User: The target is a tail assembly chaperone from the Rhizobium/Agrobacterium group, possibly a single domain of it.

Target sequence: MAFKLSSELTFKWPVKVLEPDQGTPGKLIEREFTAHFAIINPAEAKEVDNQRVALFEQIKPDMSTKDLADVQALIDAHDFSSISQVLRGWHGIVDDDDKPIPFNSETLKMVYAHDRVKNALRRAYKEAISEDKARLGNSK

Starting nanobody: QLQLVESGGGLVQAGGSMRLSCAASGSLLYYFVGWHRQAPGKQRELVAAIYLDVTKYDDSVKGRFTISRDNTKNTVYLQMNSLKVEDTAVYYCARGRLYGGEPDYWGQGTQVTVSS

Backbone model:
Amino acid sequence: MAFKLSSELTFKWPVKVLEPDQGTPGKLIEREFTAHFAIINPAEAKEVDNQRVALFEQIKPDMSTKDLADVQALIDAHDFSSISQVLRGWHGIVDDDDKPIPFNSETLKMVYAHDRVKNALRRAYKEAISEDKARLGNSK
Amino acid sequence: QLQLVESGGGLVQAGGSMRLSCAASGSLLYYFVGWHRQAPGKQRELVAAIYLDVTKYDDSVKGRFTISRDNTKNTVYLQMNSLKVEDTAVYYCARGRLYGGEPDYWGQGTQVTVSS
Repeated sequence: MAFKLSSELTFKWPVKVLEPDQGTPGKLIEREFTAHFAIINPAEAKEVDNQRVALFEQIKPDMSTKDLADVQALIDAHDFSSISQVLRGWHGIVDDDDKPIPFNSETLKMVYAHDRVKNALRRAYKEAISEDKARLGNSK
Repeated sequence: QLQLVESGGGLVQAGGSMRLSCAASGSLLYYFVGWHRQAPGKQRELVAAIYLDVTKYDDSVKGRFTISRDNTKNTVYLQMNSLKVEDTAVYYCARGRLYGGEPDYWGQGTQVTVSS
């Protein structure tokens, strides 16, 4: 079979979220949902990384609290946009009534606002593209 | 070479509204885009800036002007409401970094004239 060169490859990846155990003080439990991620063009990915680096370069040791908060808001917006460009769907996110939360632009904002989910999504994507590079024999 | 083209300027009476557009020949998605203005005899000043969904406004226009973007058209807008004679200026679109530097690309500008 011929290799099909396409503009986008998609894959499923586990997203592992650590939550406090409601029944055991001090204990964390691991919850999991499945994300549908896309591999984007390497040049595009590099540009996104370059702009993130530029945002971090604006942080200075003597920065005011307000100025630091402003830069953090820019980094947060950048990170949300970056994950939004590669996230195509999910399975296994439920609300307080155990009903599935559908994937769309509104629910993504709602779910991403939870710090534990935000961190888990970013960690999962970085893990997925790093393992994908290792399996394909790519170096950094 | 990125090109920025402003449009939408003209004559408007005080209290009126106007929307400026800045069309780019390339993507603006991960760049700061600002609207600057220069009134006769004055220095160019930043009026509003946008990065993704984060916006910043000069105090003189806060609450009256709204910056927005449409990434599918590589276009940034400035909606100007409750216009004052003091808003009369040439308005420039610029791309660059909000902190730590000058914009790296400028449009040629569009005239906004607010008459009493």

Where is the site?

Expert: It is a mostly helical surface running from target Glu44 to Gln85. Every structure and binding outcome here is predicted rather than measured. Numbering is sequential along each chain and follows no antibody scheme. Each mutant is built on and compared with the reference, the best design so far.

User: Binder Tyr30, in CDR1, touches target Val48 and His78 and hydrogen-bonds to Gln51, Ser81 and Gln85. Can Tyr30 to Trp be regarded as beneficial?

Expert: Yes, it is predicted to be beneficial, and this mutant becomes the reference. Trp keeps the backbone bond to Gln51 and rests against Val48, His78 and Ser81. Its broader ring may outweigh the lost side-chain hydrogen bonds.

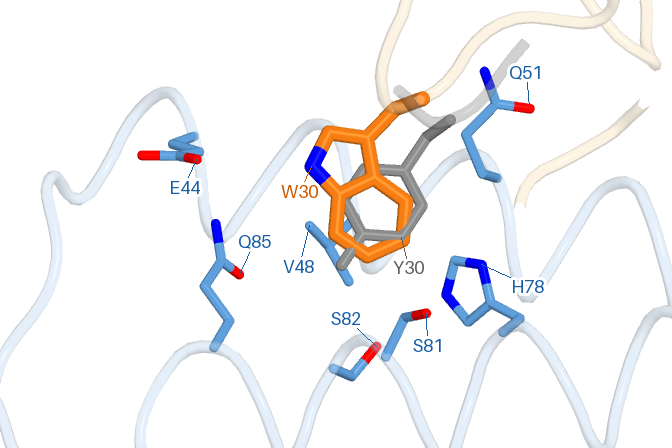
Tyr30 to Trp, old side chain gray and new orange, with target residues including Val48, His78 and Ser81 in blue. Throughout, dashed lines are the polar contacts of just the one model drawn; the description keeps to bonds found in a majority of the models.

User: Binder Tyr51, in CDR2, touches target Leu74 and hydrogen-bonds to His78. True or false: Tyr51 to Phe would boost affinity.

Expert: False; predicted affinity drops sharply. No reliable pose emerges, probably because Phe lacks the hydroxyl that bonds to His78.

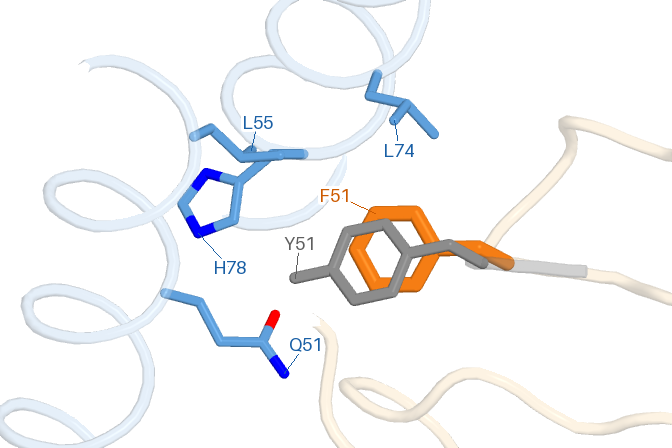
Tyr51 to Phe, with target Leu55, Leu74 and His78.

User: Binder Tyr99, in CDR3, now lies against target Asn50 and Ala54. How does Tyr99 to Phe compare with the reference?

Expert: It outperforms the reference in predicted affinity and takes its place. Phe contacts target Met63, Asp67, Asp70 and Val71, with a backbone hydrogen bond to Gln58. Shedding the hydroxyl may let the ring settle into this partly nonpolar patch.

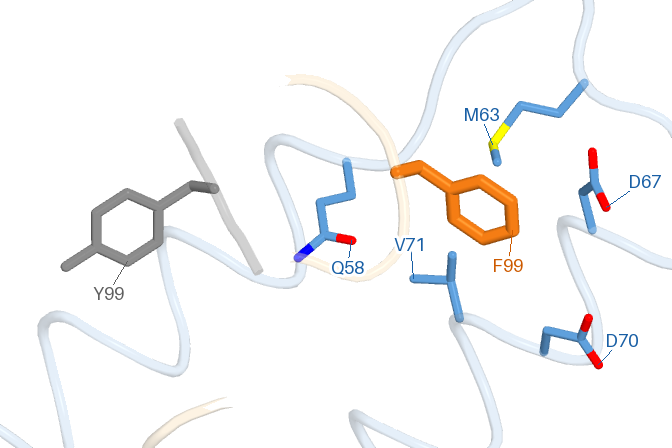
Tyr99 to Phe, overlaid on the new pose, with target Gln58, Met63 and Val71.

User: Binder Phe32, in CDR1, has no steady target contact in this reference. Does Phe32 to Met leave binding unchanged?

Expert: No, predicted binding goes up, and the replacement is carried forward. Met reaches target Leu74, perhaps because a flexible chain fits where a rigid ring cannot.

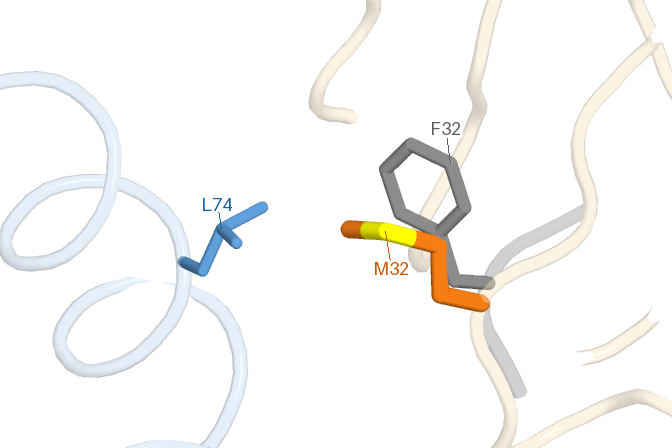
Phe32 to Met, with target Leu74.

User: Binder Phe99 occupies the patch around target Met63 and Val71. After Phe99 to Gly, does the binder attach better?

Expert: No, it is predicted to attach less well. Gly only grazes target Ala54 and Gln58, and binder Tyr31 loses target Glu47. Removing the ring probably leaves the patch unfilled.

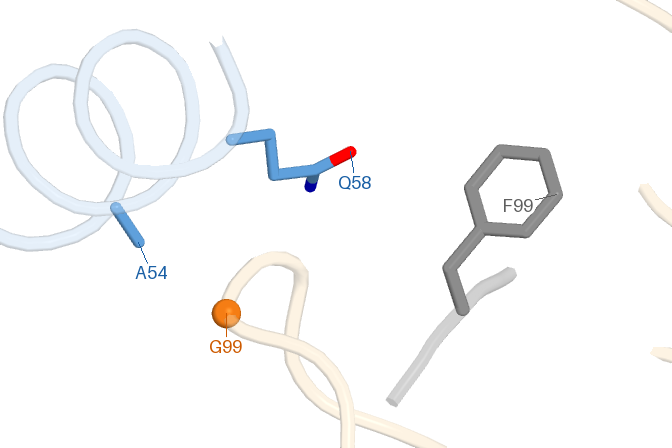
Phe99 to Gly, overlaid on the new pose, with target Ala54 and Gln58.

User: Binder Lys56, in CDR2, forms a salt bridge with target Asp70 near the like-charged Lys66. Is Lys56 to Arg beneficial?

Expert: No, it is predicted to be inconsequential, so Lys stays. Arg preserves the positive charge and the salt bridge, which may explain the tie.

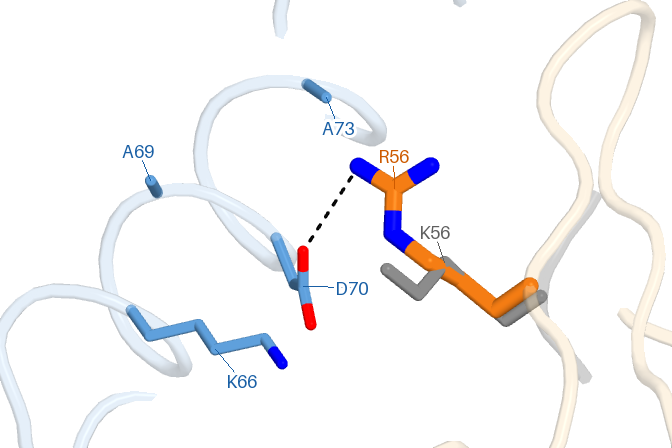
Lys56 to Arg, with target Lys66 and Asp70.

User: Binder Phe99 touches target Met63, Asp67, Asp70 and Val71. True or false: Phe99 to Leu would boost affinity.

Expert: False; computed affinity goes down. Leu keeps the backbone bond to target Gln58 but moves onto Leu74, and binder Arg97 loses its salt bridge to target Glu57. Nonpolar character alone seems insufficient without the ring's reach.

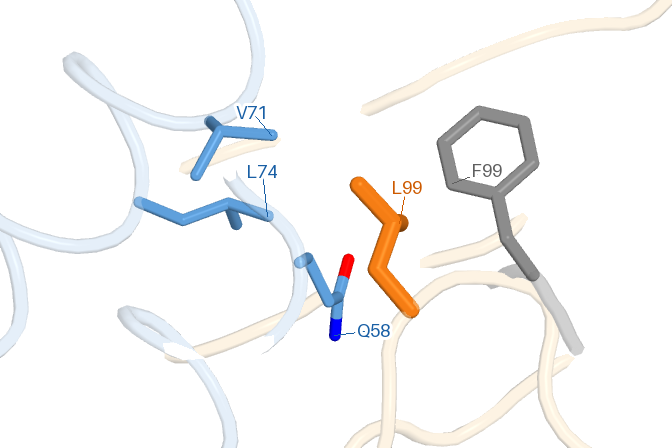
Phe99 to Leu, overlaid on the new pose, with target Gln58, Val71 and Leu74.

User: Binder Tyr51 now touches target Leu55, Leu74 and its hydrogen-bond partner His78. How does Tyr51 to Ile compare with the reference?

Expert: It falls far short in predicted affinity. The pose shifts, placing Ile against target Ala77 and Ser81, while binder Trp30 leaves target Val48 and His78. The tyrosine apparently helps position the whole binder.

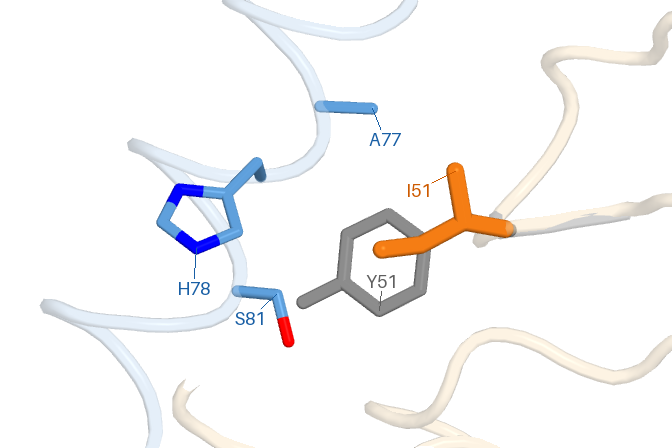
Tyr51 to Ile, overlaid on the new pose, with target Ala77, His78 and Ser81.

User: Binder Leu52, in CDR2, nestles against target Ala77, His78 and Ser81. Does Leu52 to Pro leave binding unchanged?

Expert: No, predicted binding falls steeply, and the binder has no dependable placement. Proline restricts the backbone and may distort the loop carrying binder Tyr51.

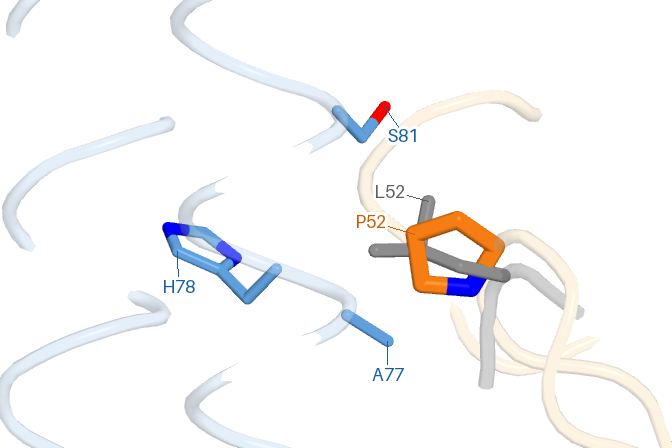
Leu52 to Pro, with target Ala77, His78 and Ser81.

User: Binder Leu98, in CDR3, touches target Leu74 and makes a backbone hydrogen bond to Gln58. After Leu98 to Pro, does the binder attach better?

Expert: No, it is expected to attach far less well. Pro loses both contacts and meets target Leu55 instead. Its rigid backbone, which lacks an amide hydrogen, plausibly disrupts the Gln58 bond.

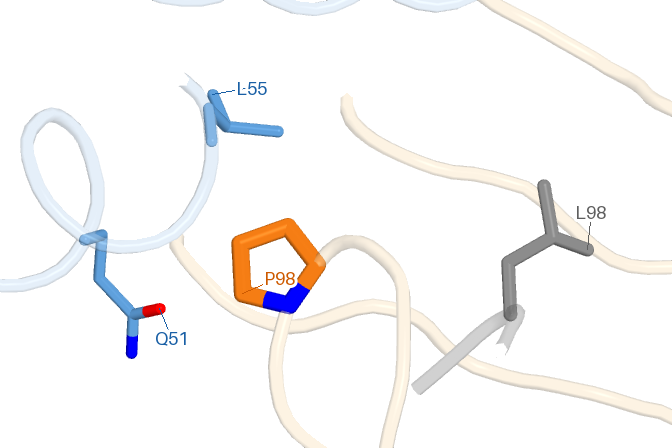
Leu98 to Pro, overlaid on the new pose, with target Gln51 and Leu55.

User: Binder Val54, in CDR2, sits against target Ala73 and Leu74. Can Val54 to Met be regarded as beneficial?

Expert: No, it is predicted to be detrimental. Met touches the same residues, but binder Leu52 loses target Ala77, so the longer chain may crowd this spot.

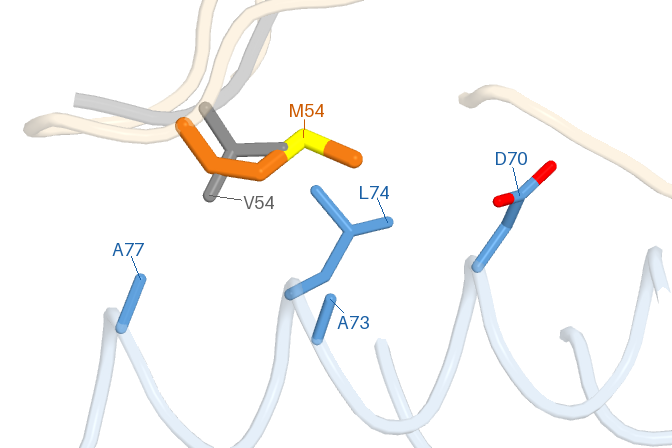
Val54 to Met, with target Ala73, Leu74 and Ala77.

User: Binder Tyr31, in CDR1, leans on target Glu47 and hydrogen-bonds to it. True or false: Tyr31 to Gln would boost affinity.

Expert: False; predicted affinity stays about level, and Tyr remains. Gln also bonds to Glu47, suggesting that the ring is dispensable.

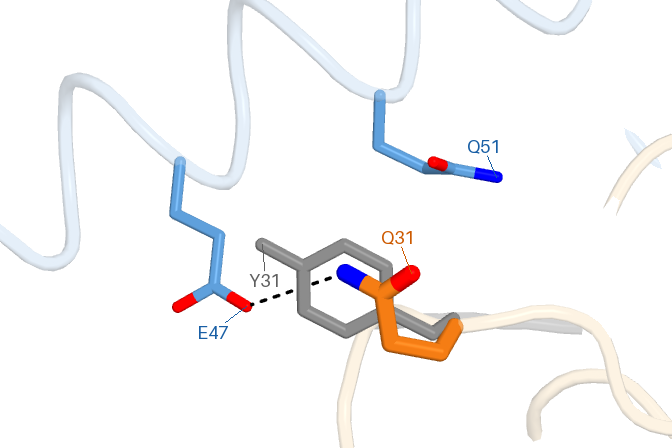
Tyr31 to Gln, with target Glu47 and Gln51.

User: Binder Tyr51 bonds to target His78 while touching Leu55 and Leu74. How does Tyr51 to Thr compare with the reference?

Expert: It falls far short in the predictions, with no convincing pose. Thr has a hydroxyl, but is probably too short to deliver it to His78 or cover the leucines.

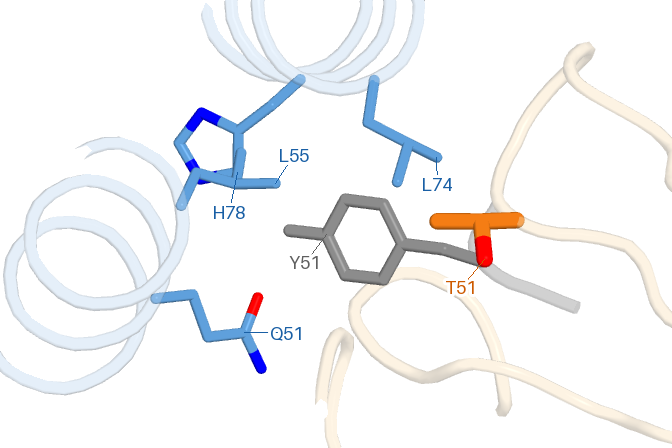
Tyr51 to Thr, with target Leu55, Leu74 and His78.

User: Binder Trp30 covers target Val48, His78, Ser81 and Ser82. Does Trp30 to Asn leave binding unchanged?

Expert: No, modelled binding goes down. Asn merely brushes target Gln51 and Ser81, and binder Leu52 loses target His78. A small polar group apparently cannot replace the broad ring.

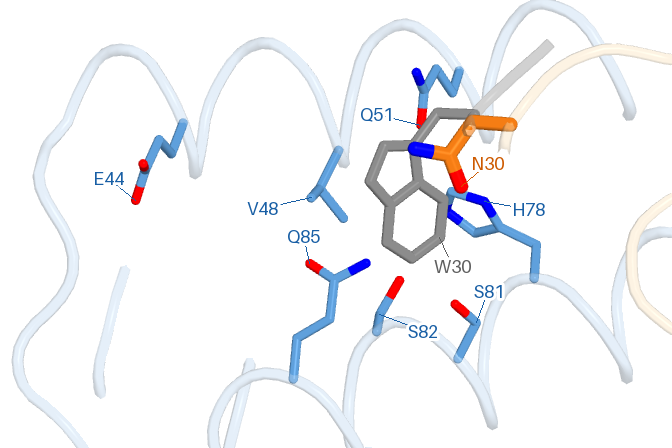
Trp30 to Asn, with target Val48, Gln51, His78 and Ser81.

User: Binder Val54 contacts target Ala73 and Leu74. After Val54 to Asp, does the binder attach better?

Expert: No, it is predicted to attach far less well, and its position is uncertain. Burying a negative charge against nonpolar residues, near target Asp70, is likely costly.

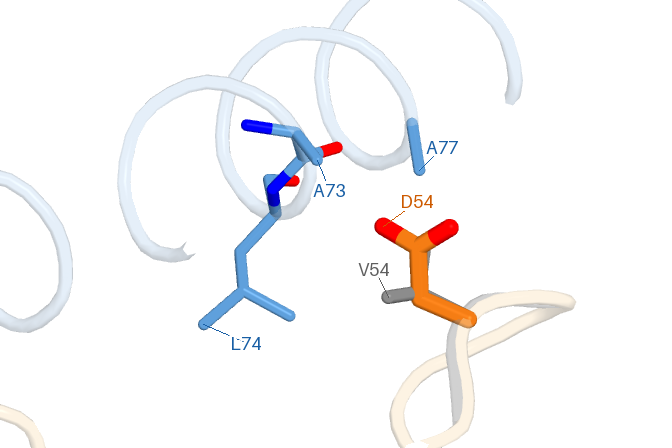
Val54 to Asp, overlaid on the reference pose, with target Ala73, Leu74 and Ala77.

User: Binder Leu52 meets target Ala77, His78 and Ser81. Is Leu52 to Tyr beneficial?

Expert: No, it is predicted to be strongly detrimental. No trustworthy pose appears, possibly because the ring is too bulky to sit this close to the helix.

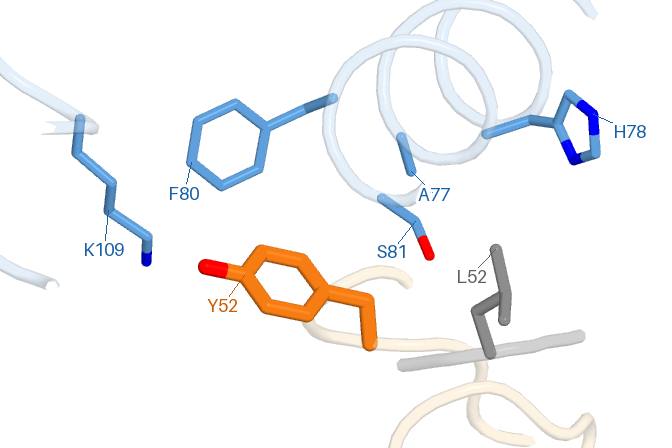
Leu52 to Tyr, with target Ala77, His78, Phe80 and Ser81.

User: Binder Lys56 pairs with target Asp70, close to Lys66. True or false: Lys56 to Phe would boost affinity.

Expert: False; computed affinity stays about level, and Lys is kept. Phe touches target Asp70 and Leu74. Added packing and relief from charge repulsion may offset the lost salt bridge.

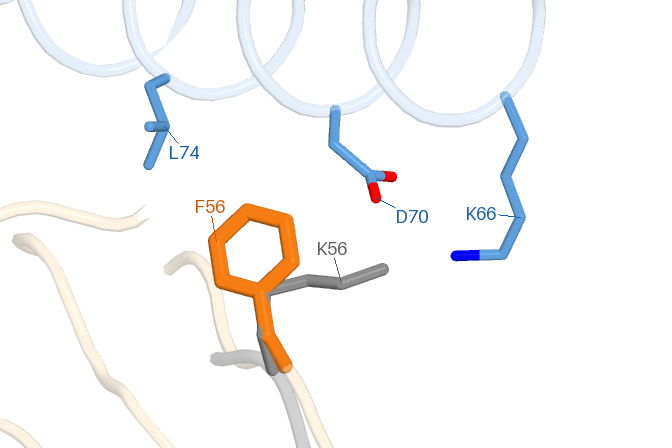
Lys56 to Phe, with target Lys66, Asp70 and Leu74.

User: Binder Phe99 reaches target Met63, Asp67, Asp70 and Val71. How does Phe99 to Val compare with the reference?

Expert: It falls short in predicted affinity. Val retains the backbone bond to target Gln58 and touches Leu74, but seems too small to reach the ring's patch.

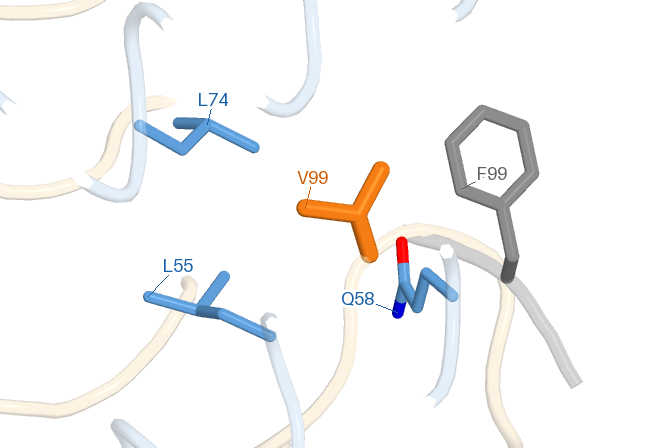
Phe99 to Val, overlaid on the new pose, with target Leu55, Gln58 and Leu74.

User: Which design is best overall?

Expert: The mutant combining Tyr30 to Trp, Phe32 to Met and Tyr99 to Phe. It is predicted to bind far better than the start, with moderate confidence in the interface.

Its sequence: QLQLVESGGGLVQAGGSMRLSCAASGSLLWYMVGWHRQAPGKQRELVAAIYLDVTKYDDSVKGRFTISRDNTKNTVYLQMNSLKVEDTAVYYCARGRLFGGEPDYWGQGTQVTVSS

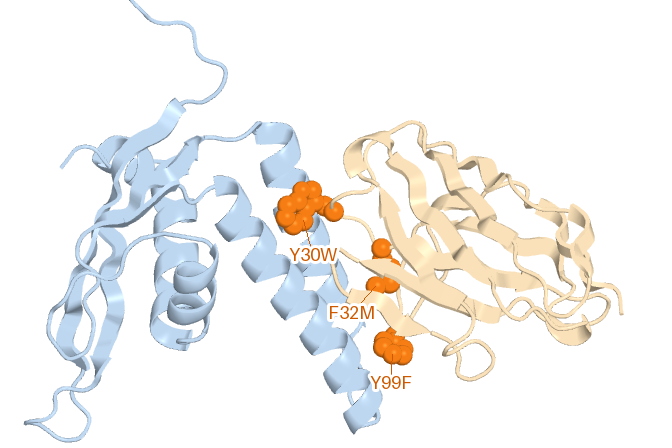
The final complex, target pale blue and binder pale orange, with side chains that differ from the start as orange spheres.

User: What does this target want from a binder?

Expert: The predictions favor well-fitted, mostly nonpolar side chains around target Leu74 and His78. Binder position 51 appears to need tyrosine's ring and hydroxyl together. Trp at binder 30 covers target Val48 and His78, flexible Met at 32 reaches target Leu74, and Phe at 99 fills the patch by target Met63 and Val71. Binder Leu52 and Val54 fit closely against the helix, while Leu98 and Phe99 make backbone bonds to target Gln58. Binder positions 31 and 56 tolerate the replacements tried.

On the binder, the predictions argue against replacing Tyr51, small side chains at 30 or 99, proline at 52 or 98, extra bulk at 52 or 54, and negative charge at 54.